Binding this site means covering a largely greasy surface of aromatic and aliphatic side chains while still satisfying the charged groups and backbone amides scattered along its edges. The target is a PRELI/MSF1 domain-containing protein from Helotiales, possibly just one domain of it, and the binder is a 63-residue minibinder. All structures and binding effects described here are computed, and none has been measured.

Target sequence: MKVFSNEESFDYSWEEVSTANWRKYCPWNDKSTHVIAVDTLSRSVDTTTGILRTERLITCKQSAPKWLASLMGGTDISQVFETSYVDPESKKVTMVSQNLTFANIINVRETVVYQPLSAARTQFKQEAQITALCGGWQKVKTAVEDATVTRFRENAVKGKEGFESVLEMSRRVFSEEKSRQNQSTEKMAL

Starting binder sequence: EIKIKPKILEKFFDYLDDSGPEVIKELKEDGMSVDDDGNIVFKDKKKMELFKKLLMVFILFFN

In silico complex, binder last:
Amino acid sequence: MKVFSNEESFDYSWEEVSTANWRKYCPWNDKSTHVIAVDTLSRSVDTTTGILRTERLITCKQSAPKWLASLMGGTDISQVFETSYVDPESKKVTMVSQNLTFANIINVRETVVYQPLSAARTQFKQEAQITALCGGWQKVKTAVEDATVTRFRENAVKGKEGFESVLEMSRRVFSEEKSRQNQSTEKMAL
Amino acid sequence: EIKIKPKILEKFFDYLDDSGPEVIKELKEDGMSVDDDGNIVFKDKKKMELFKKLLMVFILFFN
């Protein structure tokens, strides 16, 4: 098992970040790799704590290099299961995700937390636990886990840029047409 | 059955830093070879399927 950890900050309030979190897979986010579907499987509010729990299925289509696509027989879809918790009292967004596609070969569990640093700034914390299941091939296992950590590190910049694009657009749209964005969020929830 | 050429291993291992030679050695010791058509094969079909799935992980997680 290998662990990737990353911490960043956004120059946006927690309210802005928590609202934009529902839109990070929308067409505005040109840094999202090939997300083709986001399906809300359940949503509930704990009546005692006010915590909003949402389960989503995220479907991605990868643009594979020609040599790799022909090797793999055309399988270019992957799915990730995500559970999110929005706690308005503590001002905390927690997102836990895990891959469903090839989970018997590689298990990737990611936890992302958003919390306020100040009234206008939000802290982002990311941790990924990566376990390759390579039978008795221990050198293969270590190499795959290390490569996945390197990919998480490389993608951390793109992920931040993509979410900042959503945050920037969300700020504009909320100043102009807040109700339309609520409708988009409800559509993703279905 | 998906056919895998040795050049694909070279590309796969470009993402494994300097671990490629050790990985190739481990796979060869566990029965990886090249058939008469130049394709990578394992005598054990279960290991061949595991190897194919590992390559597919690169499409889904590394591209």
């Amino acid at each position: 098992m290998k662990v990737f950890s990353n911490e960043e900050s956004f120059d946006y309030s927690w309210e802005e970040v928590s609202t934009a979190n529902w839109r990070k897979y929308c067409p505005w986010n040109d840094k999202s790799t090939h997300v083709i579907a986001v399906d809300t499987l359940s949503r509930s509010v704990d009546t005692t704590t006010g915590i909003l729990r949402t389960e989503r299925l995220i479907t991605c289509k990868q643009s594979a290099p020609k040599w790799l696509a022909s090797l793999m027989g055309g399988t270019d879809i992957s799915q990730v299961f995500e559970t999110s918790y929005v706690d308005p009292e503590s001002k905390k967004v927690t997102m836990v995700s895990q891959n469903l596609t090839f989970a018997n070969i590689i298990n990737v569990r990611e936890t992302v937390v958003y919390q306020p640093l100040s009234a206008a700034r939000t802290q982002f914390k990311q941790e990924a636990q990566i376990t390759a299941l390579c039978g008795g091939w221990q050198k293969v296992k270590t190499a795959v886990e290390d490569a996945t950590v390197t990919r998480f590190r490389e993608n951390a910049v793109k992920g931040k840029e993509g979410f900042e694009s959503v945050l920037e657009m969300s700020r504009r749209v909320f100043s102009e047409e807040k109700s339309r964005q609520n409708q988009s969020t409800e559509k993703m929830a279905l | 059955e998906i056919k895998i050429k040795p050049k694909i291993l070279e590309k796969f291992f470009d993402y494994l830093d300097d671990s490629g030679p050790e990985v190739i050695k481990e796979l060869k010791e566990d029965g990886m070879s090249v058939d008469d058509d130049g394709n990578i094969v394992f005598k054990d079909k279960k290991k061949m399927e595991l190897f194919k799935k590992l390559l597919m992980v690169f499409i889904l997680f590394f591209n």

In the starting model, the binder's third helix lies along target L68, M72, F102, I105 and I106, while its second helix meets the target stretch from W137 to V140. Each variant is made from the best design so far and compared with it. Replacements always refer to the binder.

The first variant is L60W, in the third helix, where the leucine touches target Q62 and F102. With L60W, predicted binding comes out stronger than for the starting design. The tryptophan keeps those neighbours and also reaches target M72, T75 and D76, so the broad indole probably covers surface that leucine leaves open. L60W is carried forward.

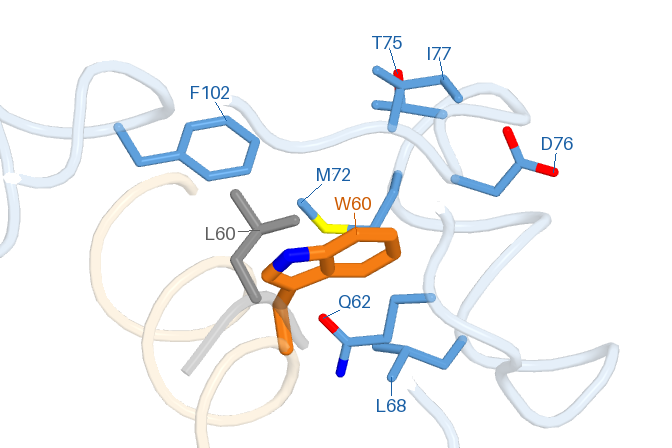
L60W near target Q62, M72, T75, D76 and F102, with the old binder laid onto the new pose, the old side chain gray, the new one orange and target residues blue. In every panel, a dashed line is a polar contact in that particular model; the description keeps to bonds found in a majority of the models.

K11Q+F12Y changes the first helix, where K11 rests against target W67 and F12 against target V144. This variant's modelled grip on the target is looser than before. Neither new residue holds a steady contact, and binder F58 also loses target V144. Glutamine may be too short for W67, or the tyrosine hydroxyl may suit a nonpolar spot poorly. Both are dropped.

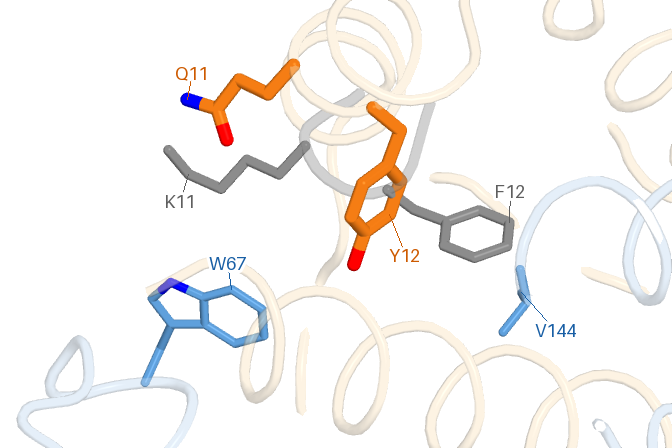
K11Q+F12Y with target W67 and V144.

F58I replaces a third-helix ring that lies against target I106, V144 and A147. What F58I does, basically, is leave predicted binding as it was. Isoleucine keeps I106 and V144 but gives up A147, while binder L16 picks up V144. A smaller hydrophobic side chain seems adequate here, but with nothing gained, F58 stays.

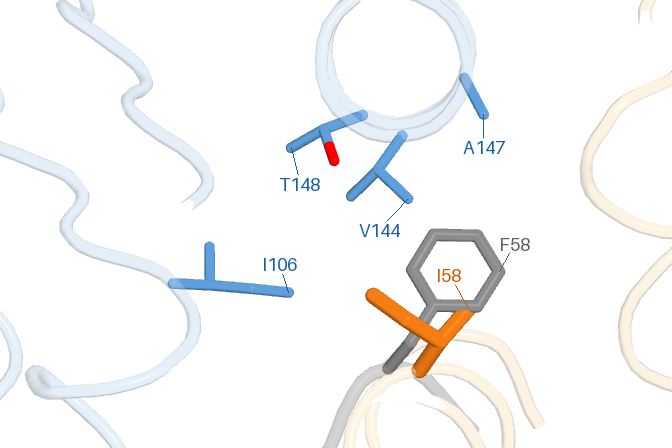
F58I with target I106, V144, A147 and T148.

In E26V+K47R, the second-helix glutamate being replaced touches target W137 and K139 and hydrogen-bonds to the backbone of Q138, K139 and V140. The third-helix lysine leans on target W137. For predicted binding, the pair is severely detrimental, and it is discarded. The model cannot place the binder with confidence, so new contacts are unknown. A carboxylate suits the exposed amides at the start of a target helix, and valine cannot take over that capping role. This is a likely cause, though K47R may contribute.

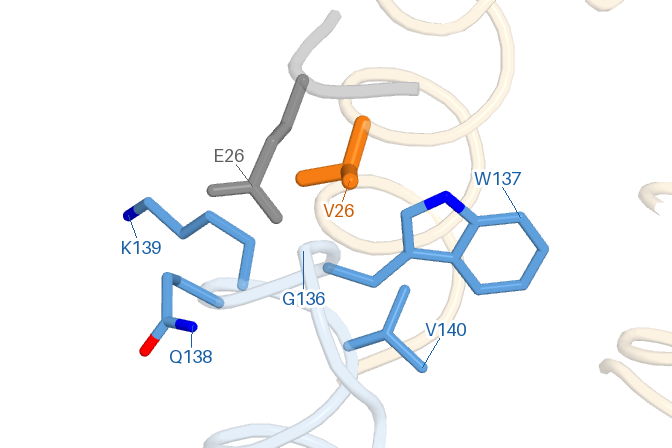
E26V with target G136, W137, Q138, K139 and V140.

F62W sits at the end of the third helix, where phenylalanine touches target A147, T148 and R151 and bonds to R151 through its backbone. With F62W, computed binding comes out weaker than for the best design so far. Tryptophan retains T148 and R151 but loses A147, and neighbouring binder N63 loses a hydrogen bond to the target S63 backbone. The larger ring may unsettle the binder's tail, and it is not kept.

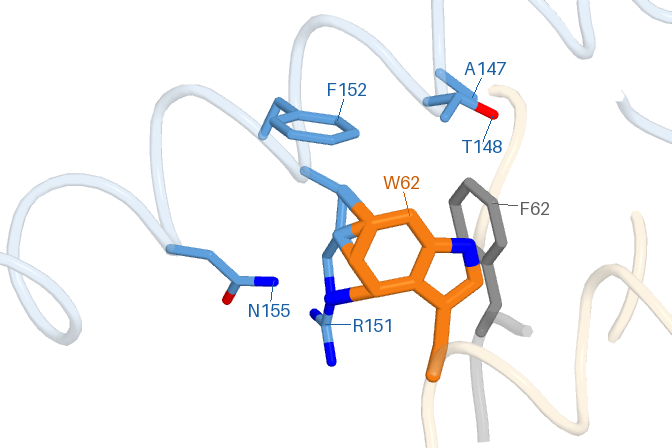
F62W with target A147, T148, R151, F152 and N155.

L50Q+V57I alters the third helix, where L50 meets target C134 and W137 and V57 meets target F102, I105 and I106. The variant's predicted grip is looser than before, so neither replacement stays. Q50 keeps W137 and hydrogen-bonds to the C134 backbone, but I57 loses F102, and binder M56, F58 and W60 each shed a contact. The new bond may not repay the cost of burying a polar group, or extra bulk at 57 may nudge the helix outward.

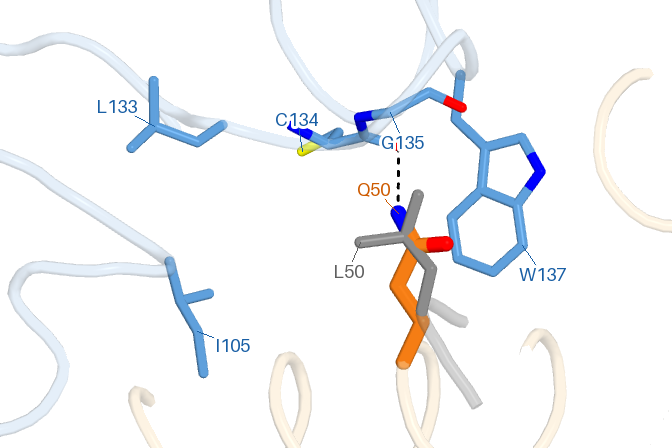
L50Q with target I105, L133, C134, G135 and W137.

F51L+F62N exchanges two third-helix rings: F51, against target W137, and F62, against target A147, T148 and R151. What the pair does is boost predicted binding. L51 still touches W137, while N62 maintains its contact and backbone bond with R151 and adds a hydrogen bond to T148. Binder I2 loses target L71. A small amide plausibly suits the polar T148 and R151 edge better than a ring does, although the gain cannot be assigned to either replacement alone. Both are carried forward.

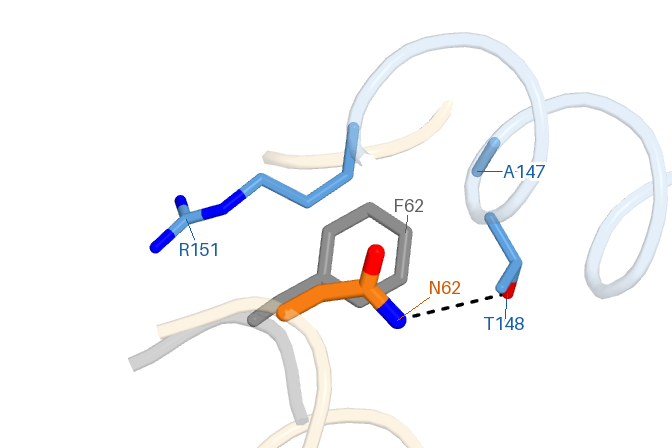
F62N with target A147, T148 and R151.

L54I+F61L also lies in the third helix, with L54 touching target C134 and F61 touching target F102 and I106. For predicted binding, the combination is neutral. I54 adds W137, L61 gives up F102, and binder W60 trades target D76 for L68, I77 and S78. Gains and losses may cancel, or both changes may matter little. The best design so far is unchanged.

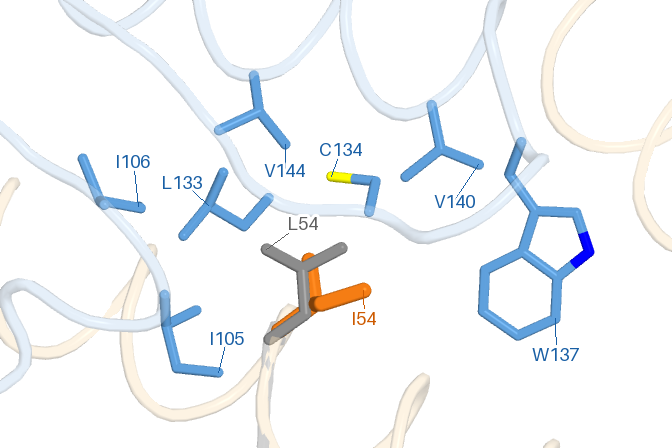
L54I with target I105, I106, C134, W137, V140 and V144.

L54I+I59L again replaces the leucine beside target C134, this time along with the isoleucine that rests on target L68. With this pair, modelled binding comes out stronger than for the best design so far. I54 touches both C134 and W137, L59 stays on L68, and binder V23 gains target K139. Moving a branch point reshapes a side chain without changing its size, which may give a snugger fit. Neither replacement is tested alone, so they share the credit and both are kept.

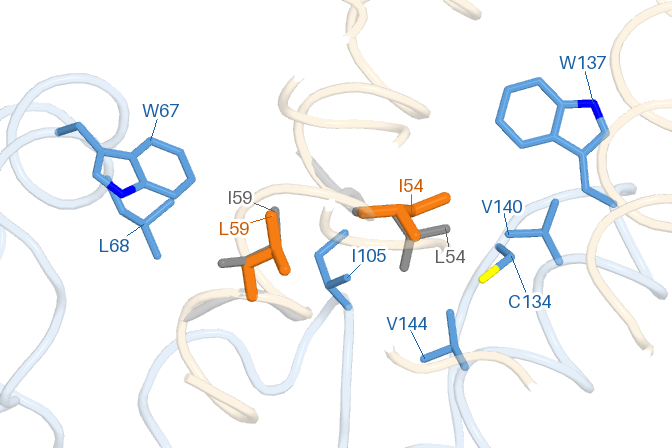
L54I+I59L with target W67, L68, C134, W137 and V140.

K28I replaces a second-helix lysine that has no lasting contact with the target. The variant's predicted grip is no tighter or looser than before. Isoleucine makes no steady contact either, although binder L59 gains target W67. The position seems too far from the interface to matter much, and K28 remains.

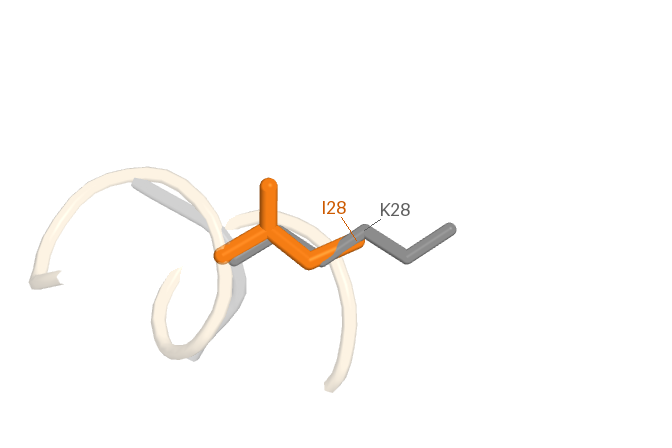
K28I, with no target residue near enough to be drawn.

E22D+V57F shortens a second-helix glutamate that only grazes target K139 and enlarges the valine seated against target F102, I105 and I106. What this does is reduce predicted binding, and the pair is set aside. D22 lies against K139, and F57 keeps the valine's neighbours and adds V144. However, binder F12 loses target V144, F58 loses I106 and W60 loses A64. The ring may win its extra contact by crowding out other binder side chains.

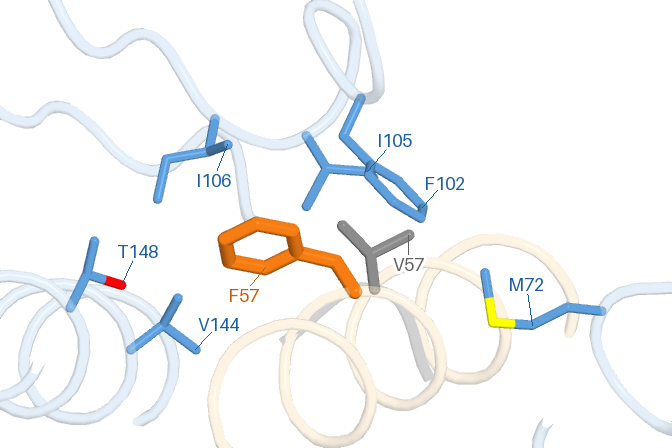
V57F with target M72, F102, I105, I106, V144 and T148.

E22D is then made alone, at the same glutamate brushing target K139. For computed binding, it is neutral, and it is not adopted. Aspartate rests against K139, while binder L59 loses target L68. Either acid appears acceptable at this edge, which points to V57F as the source of the previous variant's loss.

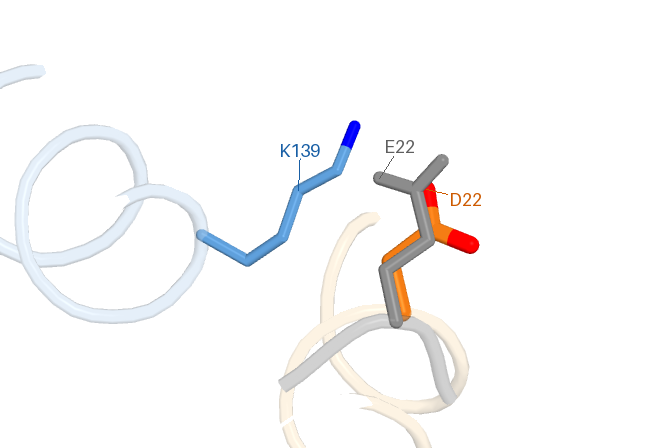
E22D with target K139.

E26W+K53R replaces the glutamate bonded to the target backbone from Q138 to V140, together with a third-helix lysine lying on target I105. With this pair, predicted binding comes out far weaker than for the best design so far, and both are dropped. The model finds no reliable placement for the binder. K53R is not tested separately, but tryptophan, like valine, cannot accept those backbone hydrogen bonds, which supports a need for the carboxylate at 26.

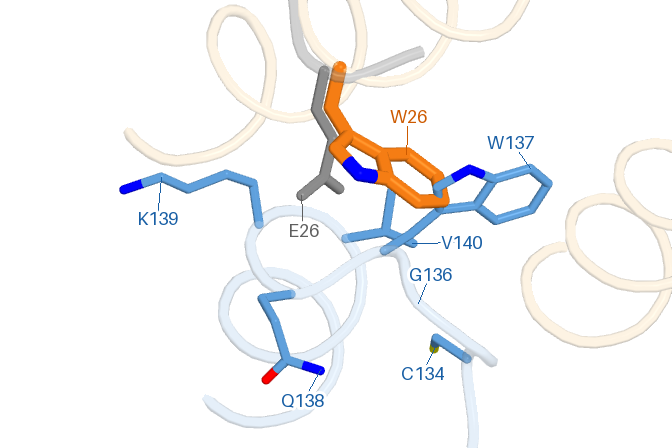
E26W with target C134, W137, Q138, K139 and V140, the variant laid onto the earlier design's pose.

I54V+V57L shrinks the side chain against target C134 and W137 and lengthens the one against target F102, I105 and I106. The variant's modelled grip is much looser than before, and it is rejected. V54 touches V140 instead of its former partners. L57 keeps its neighbours, but binder F12 loses target V144 and F58 loses I106, just as with V57F, and W60 loses its backbone bond to target Q62. Crowding at 57 is again plausible, perhaps compounded by a gap at 54.

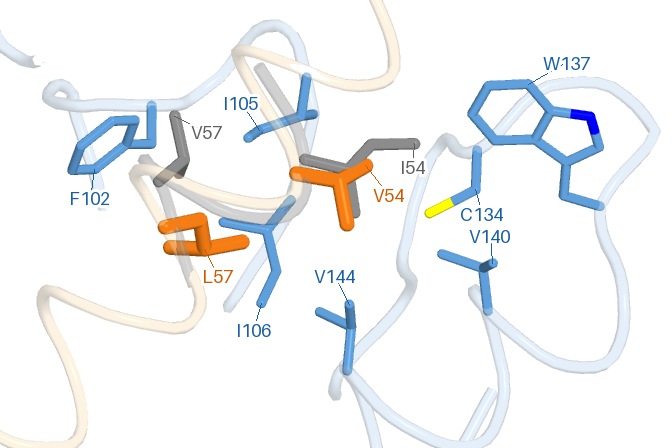
I54V+V57L with target F102, I105, I106, C134, W137, V140 and V144.

F58Y+W60F adds a hydroxyl to the ring against target I106, V144 and A147. It also shrinks the tryptophan that spans target Q62, A64, M72, T75, D76 and F102. What the pair does is sharply reduce predicted binding, so neither is kept. Y58 retains the same neighbours, while F60 gains S78 but loses A64, T75 and the backbone bond to Q62. Lost indole coverage would agree with the L60W result, though a hydroxyl in nonpolar surroundings could also be costly.

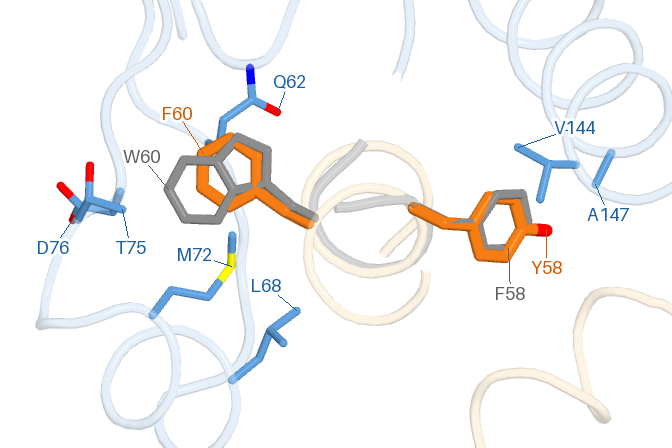
F58Y+W60F with target Q62, M72, T75, D76, V144 and A147.

E22Q+F42V neutralizes the glutamate at the fringe of target K139 and trims a loop phenylalanine that touches target W137. For predicted binding, this is strongly detrimental, and the pair is dropped. Q22 lies against K139, but V42 has no steady target contact. Removing the ring may open the pocket around W137 or loosen the binder's own core, and losing the charge near K139 may add to the damage.

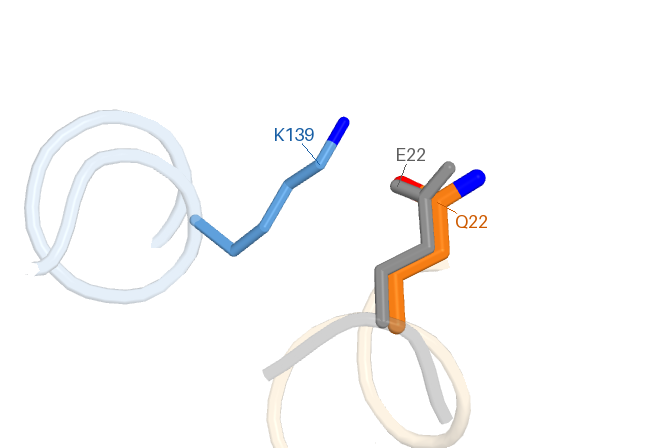
E22Q with target K139.

The best design overall is L60W+F51L+F62N+L54I+I59L. It is predicted to bind far better than the starting design, and its interface is modelled with confidence.

Final binder sequence: EIKIKPKILEKFFDYLDDSGPEVIKELKEDGMSVDDDGNIVFKDKKKMELLKKILMVFLWFNN

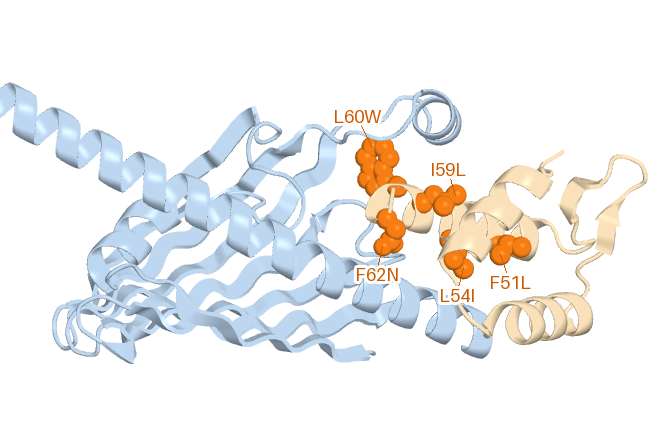
The whole final complex, with the target pale blue, the binder pale orange and side chains that differ from the start as orange spheres.

The predictions favor a binder that encloses target W137 and lays a closely fitted hydrophobic helix across target F102, I105, I106 and V144. Around W137, they favor the ring of binder F42 and aliphatic side chains at 50, 51 and 54, with a glutamate at 26 to cap the target backbone from Q138 to V140. Along the third helix, they favor a small valine at 57, a nonpolar residue at 58, leucine at 59 against target L68, and a small polar residue at 62 beside target T148 and R151. Tryptophan at 60, spread over target Q62, M72, T75 and F102, is the one gain traced to a single replacement.

Binder position 28 tolerates isoleucine, and 22 accepts either acid. The predictions argue against tryptophan at 62 and anything larger than valine at 57. On the evidence of paired replacements, they also discourage removing the carboxylate at 26, shrinking 42, 54 or 60, and adding polar groups at 12, 50 or 58.